# Antibody substitutions against a YlxR domain protein

The target is a YlxR domain-containing protein from Desulfitobacteriaceae.

Target sequence: MKTKKIPMRMCLGCQEMKPKKELLRIVKVQDDVLEFDETSKKNGRGAYLCKDQACLEKAVKQRKFQKILGLDPSEEVLGKLGKQCDLP

Starting antibody Fv, numbered sequentially along each chain: VH: QVQLVQSGAEVKKPGASVKVSCKASGYTFTDHYIHWVRQAPGQGLEWMGYISPLIGVAKYAQNFQDRVTMTRDTSISTAYMELSRLRSDDTAVYYCARNLDLDKKIFVMDYWGQGTTVTVSS VL: DIVMSQSPSSLSASVGDRVTITCKSSQSLYDSDDGKNDLAWYQQKPGKSPKLLIYWASTRESGVPDRFSGSGSGTDFTLTISSLQPEDFATYYCQQWYSGITFGQGTKLEIK

Predicted starting complex, target first:
Amino acid sequence: MKTKKIPMRMCLGCQEMKPKKELLRIVKVQDDVLEFDETSKKNGRGAYLCKDQACLEKAVKQRKFQKILGLDPSEEVLGKLGKQCDLP
Amino acid sequence: QVQLVQSGAEVKKPGASVKVSCKASGYTFTDHYIHWVRQAPGQGLEWMGYISPLIGVAKYAQNFQDRVTMTRDTSISTAYMELSRLRSDDTAVYYCARNLDLDKKIFVMDYWGQGTTVTVSS
Amino acid sequence: DIVMSQSPSSLSASVGDRVTITCKSSQSLYDSDDGKNDLAWYQQKPGKSPKLLIYWASTRESGVPDRFSGSGSGTDFTLTISSLQPEDFATYYCQQWYSGITFGQGTKLEIK
Repeated sequence: MKTKKIPMRMCLGCQEMKPKKELLRIVKVQDDVLEFDETSKKNGRGAYLCKDQACLEKAVKQRKFQKILGLDPSEEVLGKLGKQCDLP
Repeated sequence: QVQLVQSGAEVKKPGASVKVSCKASGYTFTDHYIHWVRQAPGQGLEWMGYISPLIGVAKYAQNFQDRVTMTRDTSISTAYMELSRLRSDDTAVYYCARNLDLDKKIFVMDYWGQGTTVTVSS
Repeated sequence: DIVMSQSPSSLSASVGDRVTITCKSSQSLYDSDDGKNDLAWYQQKPGKSPKLLIYWASTRESGVPDRFSGSGSGTDFTLTISSLQPEDFATYYCQQWYSGITFGQGTKLEIK
């Protein structure tokens, strides 16, 4: 049985490649809606973040969600993402 | 010059809530976390939590998790701390303080408000 | 929670003395990602808000006189005032941010 390679994705905040399973996923599920994709099963274009509040804040400050997904997350989505992030 | 100006003294009865404001000036409000720290009479400093004004997310010390709410209004550069179900041992001076943010993961407080005295008595 | 233990709880000293205050943490404060210790020192004068003196164990905040210095690594840290001045009468606190944020209980410094 072949061992599958670990899929890697770039964190939107720090721009480092990390194992996909260590990252939070944000997905555009409609033309004007972003969601936190807790299961990584939602269809749509996704972006990824470390579970680190500094990465979330850098992405917001640099408007990376707008640049990559075409819109900014709501305060509700930011709240959900923030709850998943470690306190430094 | 950086300044944090807090709301005035409060006298409360046990079971009530208090909401303290902290108005920031002299810097970009959303660039720095705001901490809340209290000090009971004759006692040391006790960290309560912080809020990110940029994203509105707060993190609380475990002891306060179920009684404290930290919010902000970016349009007036003001942070808020609300403590509910007050007890007499919540009598303290409450400080807001700005985080020293140098694009690093540092959590120290470089500018402090003047403090707000909250007295909880029957 | 990381417990921060300061010693002594209080002391008296004369102007011109060298004073040391210690802070011990229940866990190492060394962050291998940046090679720094997550420890700060604050000064608080009676009736006033605290003032940041030192962060990363040994980095002086802007405007803090050279007589204040910090040292130590891991779990053991020291604040030194090399030549005590009358305005240094205060209570001193250490603080960590390695895991959560906690302060030491304070060291009250009285000037004779």

Every structure and outcome here is a computed prediction, and nothing has been measured.

## Heavy Tyr33Asp

Q: How does heavy Tyr33Asp change affinity for the target?

A: Predicted affinity is about unchanged, so the starting design remains the reference, meaning the best so far. The tyrosine rests against target Glu57 and hydrogen-bonds to it, whereas aspartate puts a like charge beside it. Meanwhile, heavy Lys104 gains a salt bridge to that glutamate and contact with target Ala54, which may offset the repulsion.

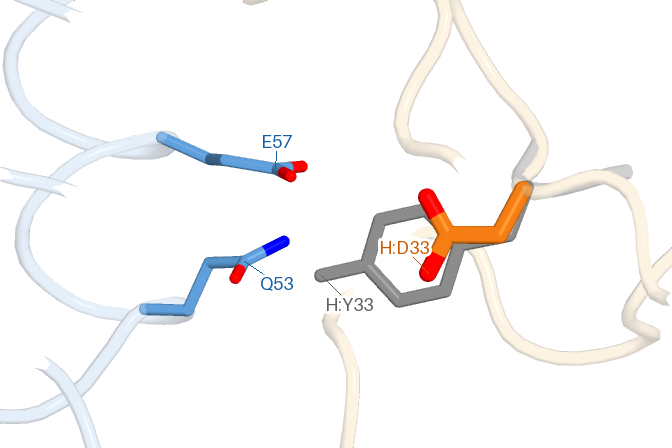
Heavy Tyr33Asp beside target Gln53 and Glu57, with the old side chain gray, the new one orange and target residues blue. Each close-up shows one of several predicted models, with close polar atoms joined by dashes; the text follows the consensus of the predictions, so the two can differ.

## Heavy Ile55His / light Gly100Val

Q: Does heavy Ile55His / light Gly100Val give the target a stronger partner than the reference?

A: No, it is predicted to be far weaker. Heavy Ile55 nestles among target Gln53, Leu56, Glu57, Val60 and Leu78, while light Gly100 grazes target Pro88. The variant cannot be placed reliably on the target. Polar histidine may suit that partly hydrophobic helical patch poorly, though the valine could also be responsible.

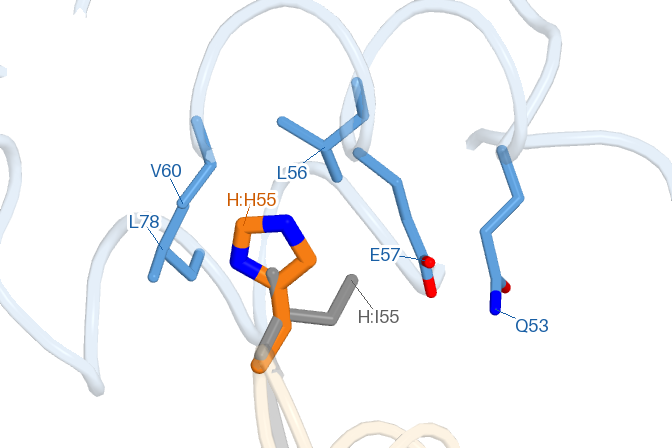
Heavy Ile55His overlaid on the reference pose, with target Gln53, Leu56, Glu57, Val60 and Leu78.

## Heavy Ser52Arg

Q: What does heavy Ser52Arg do to recognition of the target?

A: Predicted recognition suffers. This serine in the CDR-H2 loop hydrogen-bonds to target Glu57, and with arginine the binding geometry becomes uncertain. A positive charge near glutamate sounds attractive, but the long side chain probably does not fit where a small hydroxyl does.

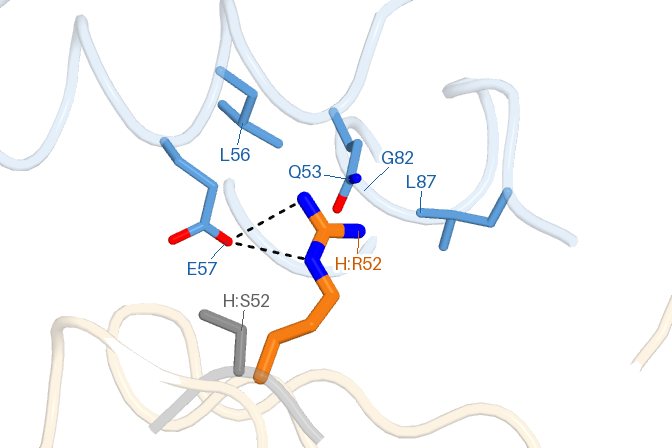
Heavy Ser52Arg with target Gln53, Leu56, Glu57, Gly82 and Leu87.

## Light Asp31Asn/Tyr98His

Q: How does affinity respond to light Asp31Asn/Tyr98His?

A: It is predicted to rise, and this variant becomes the reference. Light position 31, in CDR-L1, has no lasting target contact with either side chain. Light position 98, in CDR-L3, only brushes target Pro88 before and after. The contacts do not explain the gain, and neither substitution can be credited alone.

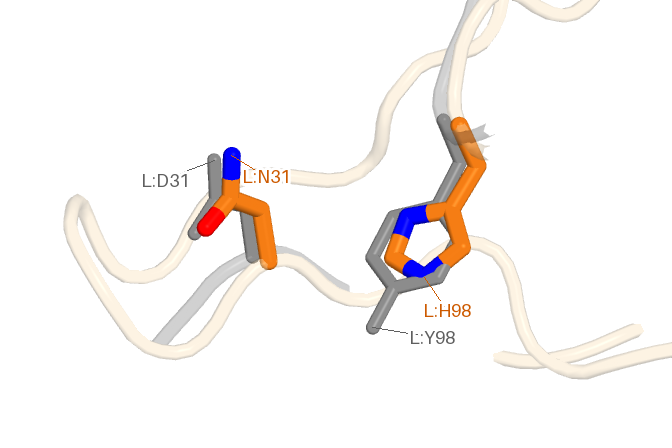
Light Asp31Asn/Tyr98His, with no target residue near enough to draw.

## Heavy Tyr33Arg/Tyr50Arg/Lys59Arg

Q: Would heavy Tyr33Arg/Tyr50Arg/Lys59Arg make a stronger partner for the target?

A: No, the prediction is a weaker one. Heavy Arg33 replaces packing against target Glu57 with a salt bridge. Heavy Arg59 keeps the lysine's hydrogen bonds to the backbone of target Gly82 and Cys85, and its contact with Leu87. Heavy Arg50, however, only skims target Gln53, Leu87 and Pro88, where tyrosine leans on Leu87. Lost aromatic packing may outweigh the new charge pair.

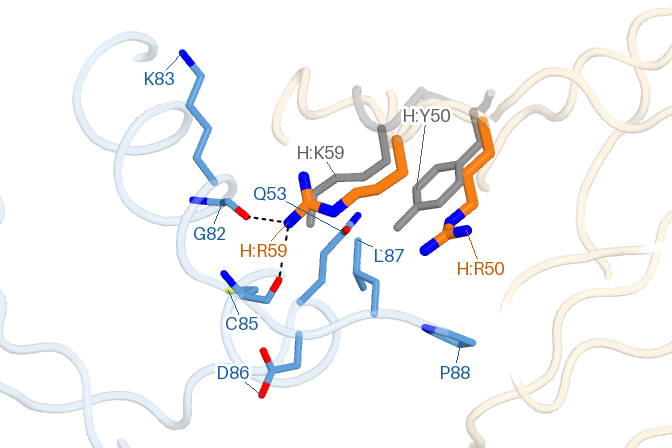
Heavy Tyr50Arg/Lys59Arg near target Gln53, Gly82, Cys85, Leu87 and Pro88.

## Heavy Leu54Asp/Ile55Gly

Q: How well does the antibody recognise the target with heavy Leu54Asp/Ile55Gly?

A: Modelled recognition suffers badly. In the reference, heavy Leu54 covers target Glu57, Val60 and Lys61, and heavy Ile55 meets target Leu56, Glu57, Val60 and Leu78. No dependable arrangement emerges for the variant. Removing both hydrophobic side chains, while adding an acid near a glutamate, plausibly undoes the loop's grip.

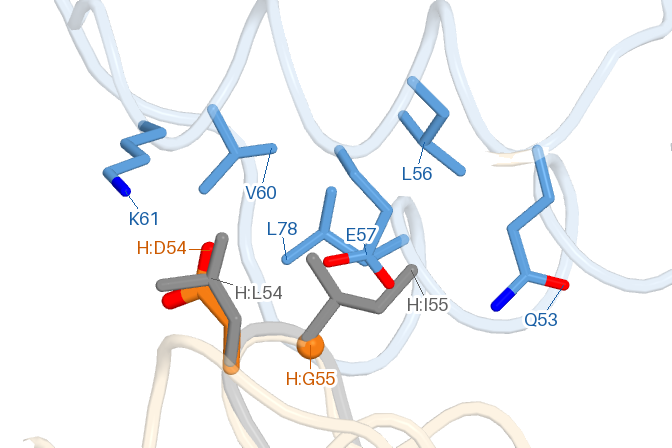
Heavy Leu54Asp/Ile55Gly overlaid on the reference pose, with target Leu56, Glu57, Val60, Lys61 and Leu78.

## Heavy Val57Ser/Lys105Val

Q: How does heavy Val57Ser/Lys105Val change affinity?

A: It sharply lowers predicted affinity. In the reference, heavy Val57 lies against target Gly82, and heavy Lys105, in CDR-H3, against target Ala54. The variant's placement is too uncertain to read contacts from. Glycine leaves a helix surface exposed, which valine may cover better than serine, but losing the lysine could matter too.

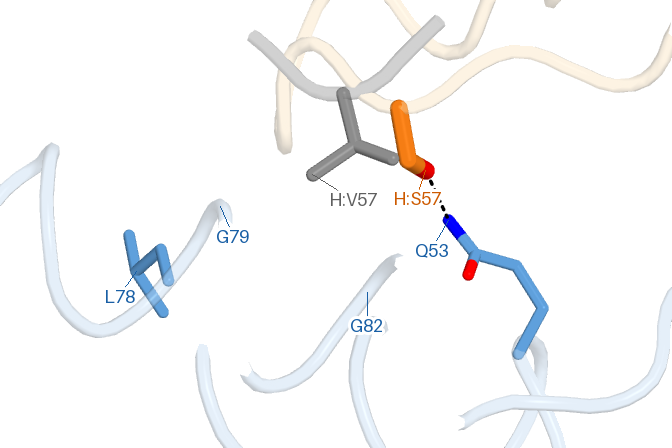
Heavy Val57Ser with target Gln53, Leu78, Gly79 and Gly82.

## Heavy Asp31Ser/Lys104Ile

Q: Is heavy Asp31Ser/Lys104Ile a stronger partner than the reference?

A: No, it is expected to be much weaker. Heavy Asp31, in CDR-H1, forms a salt bridge with target Lys61, and serine holds no contact in its place. Heavy position 104 has no stable contact before or after. The lost bridge is the visible explanation, although an indirect effect of the isoleucine remains possible.

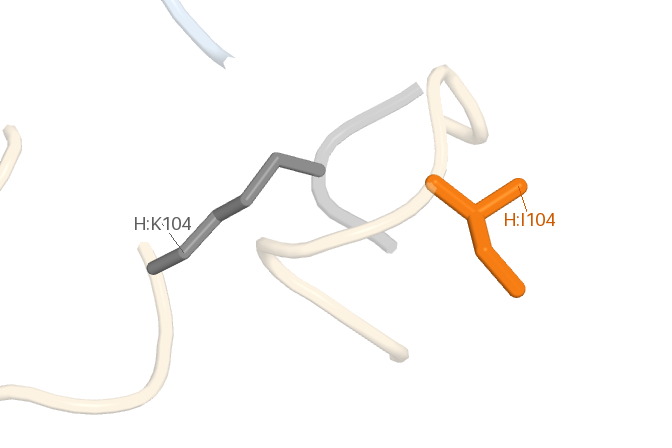
Heavy Lys104Ile, with the reference laid onto the variant's pose and no target residue close enough to draw.

## Heavy Ser52Thr / light Ser99Asn

Q: What is the effect of heavy Ser52Thr / light Ser99Asn on recognition?

A: Recognition is predicted to decline. Heavy position 52 trades its hydrogen bond to target Glu57 for packing against Gln53, while light position 99 still just grazes target Pro88. Threonine retains a hydroxyl, but its extra methyl group may turn that hydroxyl away from the glutamate.

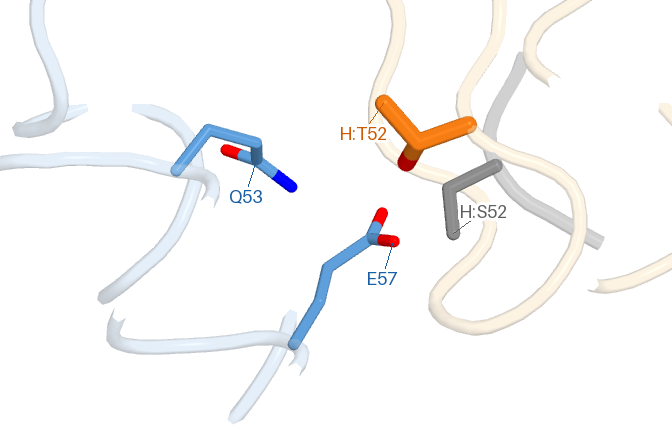
Heavy Ser52Thr beside target Gln53 and Glu57.

## Heavy Ser52Glu/Val57Lys/Phe107Arg

Q: What happens to affinity with heavy Ser52Glu/Val57Lys/Phe107Arg?

A: Computed affinity falls steeply. The original residues supply, respectively, a hydrogen bond to target Glu57 and nonpolar contacts with Gly82 and Pro88. With all three charged, no trustworthy complex is found. Repulsion between glutamates and the cost of burying charges could both contribute.

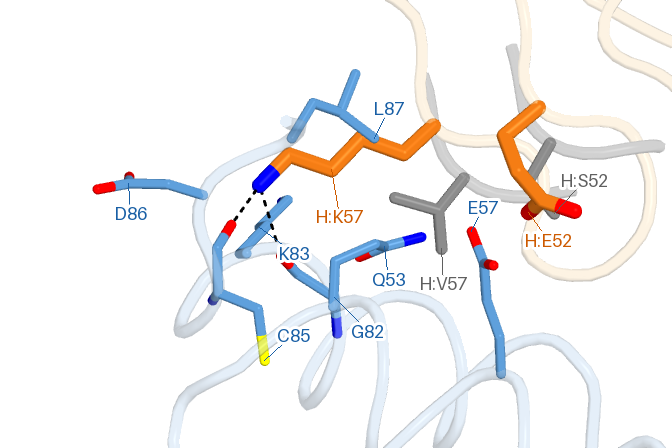
Heavy Ser52Glu/Val57Lys near target Gln53, Glu57, Gly82, Lys83 and Leu87.

## Heavy Tyr33Ser

Q: Does heavy Tyr33Ser offer the target a stronger partner?

A: Yes, it is predicted to be stronger, and it joins the two light substitutions in the reference. Tyrosine presses against target Glu57, whereas serine merely brushes Gln53. Elsewhere, heavy Val57 gains contact with target Gly79 and heavy Leu102 with target Gln53, while heavy Ile55 loses target Val60. A small, neutral residue may let neighbouring loops settle more favorably. Aspartate is also small, but its charge may cancel that benefit.

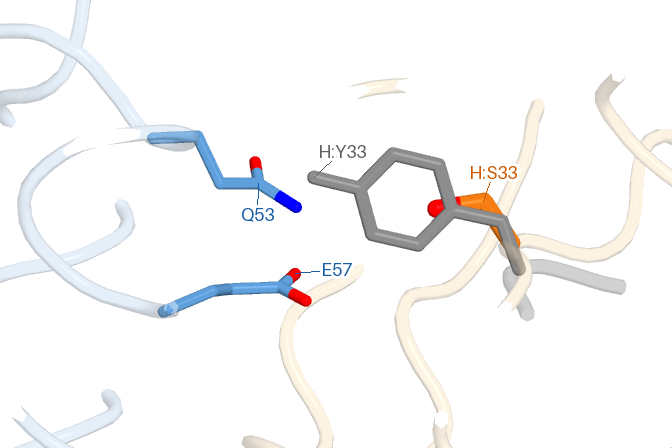
Heavy Tyr33Ser beside target Gln53 and Glu57.

## Heavy Asp103Lys/Phe107Tyr / light His98Tyr

Q: How does recognition fare with heavy Asp103Lys/Phe107Tyr / light His98Tyr?

A: It worsens in the prediction. Heavy Asp103 now forms a salt bridge with target Lys58 in the reference, and lysine loses that contact. Heavy Tyr107 keeps the phenylalanine's contact with target Pro88 but not Leu87. Restored light Tyr98 skims target Pro88, where histidine has no persistent contact. The charge reversal is a likely cause, though it is not tested alone.

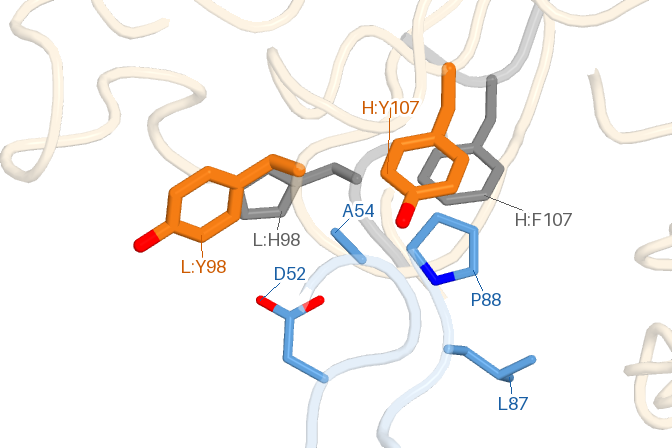
Heavy Phe107Tyr / light His98Tyr with target Asp52, Ala54, Leu87 and Pro88.

## Heavy Tyr50Asn/Lys105His/Phe107Tyr

Q: How does heavy Tyr50Asn/Lys105His/Phe107Tyr change affinity for the target?

A: It raises predicted affinity, and all three substitutions enter the reference. Heavy His105 exchanges the lysine's salt bridge with target Asp52 for a hydrogen bond, and fits against both Asp52 and Ala54. Heavy positions 50 and 107 let go of target Leu87, although heavy Tyr107 stays on target Pro88. Histidine's ability to bond and pack at once may explain the gain, but no variant isolates it.

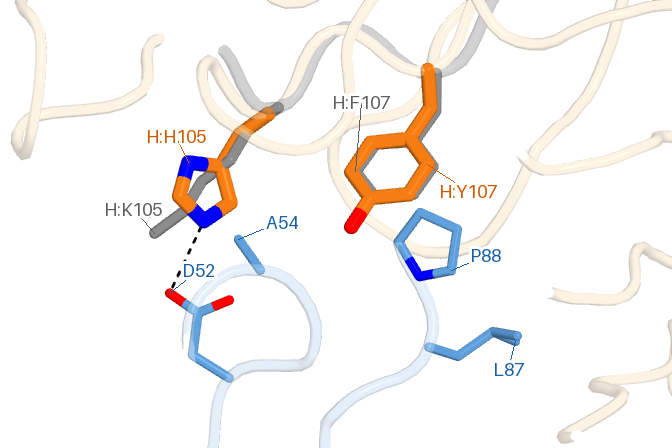
Heavy Lys105His/Phe107Tyr with target Asp52, Ala54, Leu87 and Pro88.

## Heavy Ser52Asn/Tyr107His/Val108Ala

Q: Can heavy Ser52Asn/Tyr107His/Val108Ala provide a stronger partner than the reference?

A: No, it is modelled as weaker. Heavy Asn52 hydrogen-bonds to target Gln53 as well as Glu57, heavy His107 still meets target Pro88, and heavy position 108 still lacks steady contact. Heavy Lys59 even adds a bond to the backbone of target Lys83. Yet heavy Ile55 loses target Glu57 and Leu78, and light Gly100 loses the backbone hydrogen bond it makes to target Pro88 in the reference. The added bonds apparently do not repay these losses.

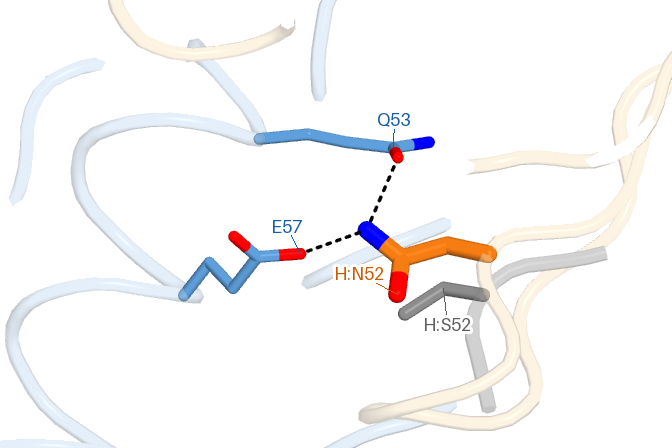
Heavy Ser52Asn beside target Gln53 and Glu57.

## Heavy Asn50Tyr/Pro53Thr

Q: What does heavy Asn50Tyr/Pro53Thr mean for recognition?

A: Predicted recognition suffers. Unlike asparagine, heavy Tyr50 engages target Gln53, by packing and a hydrogen bond, and heavy Lys59 gains a bond to the backbone of target Lys83. However, heavy Ile55 loses target Gln53 and Glu57, and heavy Asp103 loses its bridge to target Lys58. Heavy position 53 has no stable contact either way, but proline may help hold CDR-H2 in shape.

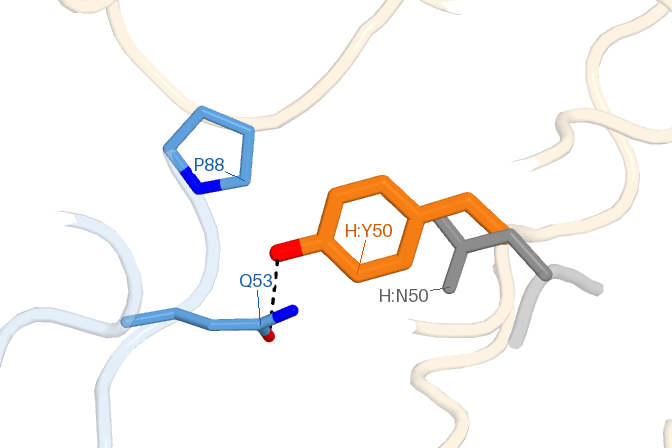
Heavy Asn50Tyr with target Gln53 and Pro88.

## Heavy Ile55Val/Val57Asp/Leu102Ile

Q: Where does heavy Ile55Val/Val57Asp/Leu102Ile take affinity?

A: Predicted affinity drops a long way. Heavy Ile55 reaches target Gln53, Leu56, Glu57 and Leu78, but valine keeps only Leu56. Heavy Asp57 stays against target Gly82, while heavy Ile102 loses the leucine's hold on target Gln53, Ala54 and Glu57. The antibody shifts, and heavy Asp103 loses its bridge to target Lys58, as does heavy His105 its packing against target Asp52. Exact side-chain shape seems to matter, though the new charge may share the blame.

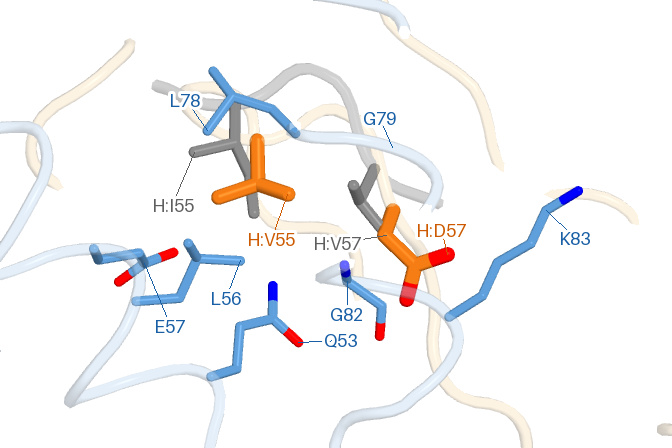
Heavy Ile55Val/Val57Asp near target Gln53, Leu56, Glu57, Leu78 and Gly82.

## Heavy Leu54Phe / light Ser99Thr/Gly100Leu

Q: Does the target gain a stronger partner from heavy Leu54Phe / light Ser99Thr/Gly100Leu?

A: No, a far weaker one is predicted. Heavy Phe54 retains contact with target Glu57, Val60 and Lys61, and light position 99 still brushes target Pro88. Light Leu100 only grazes target Leu87 and Pro88, losing the glycine's backbone hydrogen bond. Heavy Leu102 also parts from target Gln53, and heavy Asp103 from target Lys58. Added bulk, perhaps where the glycine sits, may disturb the fit.

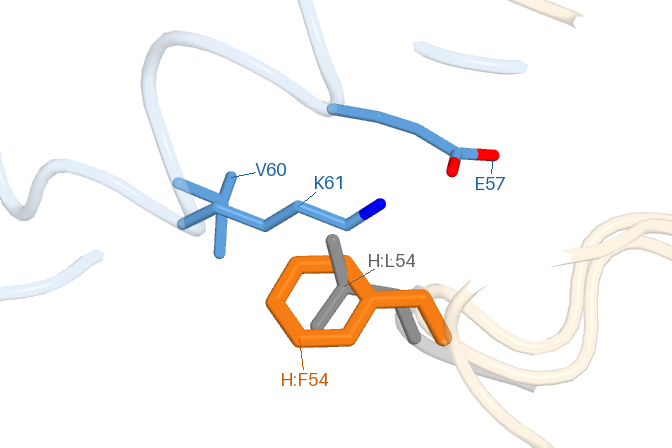
Heavy Leu54Phe with target Glu57, Val60 and Lys61.

## The resulting design

The best design carries heavy Tyr33Ser/Tyr50Asn/Lys105His/Phe107Tyr and light Asp31Asn/Tyr98His. It is predicted to bind far better than the start, with a confidently modelled interface.

Final sequence: VH: QVQLVQSGAEVKKPGASVKVSCKASGYTFTDHSIHWVRQAPGQGLEWMGNISPLIGVAKYAQNFQDRVTMTRDTSISTAYMELSRLRSDDTAVYYCARNLDLDKHIYVMDYWGQGTTVTVSS VL: DIVMSQSPSSLSASVGDRVTITCKSSQSLYNSDDGKNDLAWYQQKPGKSPKLLIYWASTRESGVPDRFSGSGSGTDFTLTISSLQPEDFATYYCQQWHSGITFGQGTKLEIK

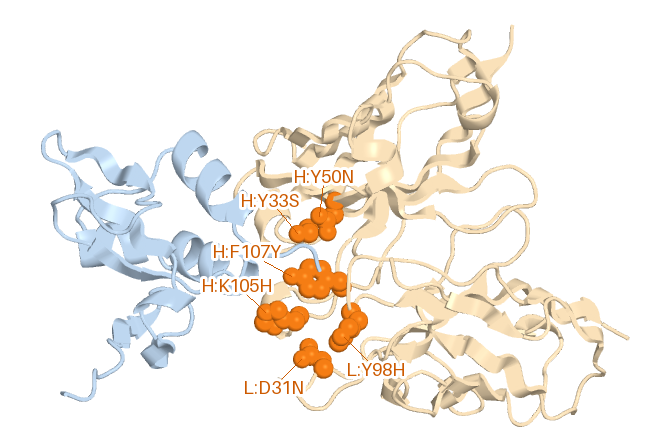
The whole final complex, with the target pale blue, the antibody pale orange and side chains that differ from the start as orange spheres.

## What this target wants

The predictions favor a hydrophobic CDR-H2 against the target's helices: heavy Leu54 on target Glu57, Val60 and Lys61, heavy Ile55 reaching target Leu56 and Leu78, and heavy Val57 over target Gly82. Small heavy Ser52 hydrogen-bonds to target Glu57, and every variant replacing it fares worse. Heavy Leu102 adds packing around target Gln53 and Ala54, apparently helped by a small, neutral residue at heavy position 33.

Around this core, they favor matched polar partners: heavy Asp31 and Asp103 for target Lys61 and Lys58, heavy His105 for target Asp52, and heavy Lys59 for the backbone of target Gly82 and Cys85. Target Pro88 takes packing from aromatic heavy Tyr107 and aliphatic light Ile101, plus a backbone hydrogen bond with light Gly100.

They disfavor new charges or polar replacements in the hydrophobic patch, extra bulk at heavy position 52 or light position 100, and removal of either bridging aspartate, although most of this evidence comes from combined substitutions. An added hydrogen bond or salt bridge is no assurance of better predicted binding when existing packing is lost along the way.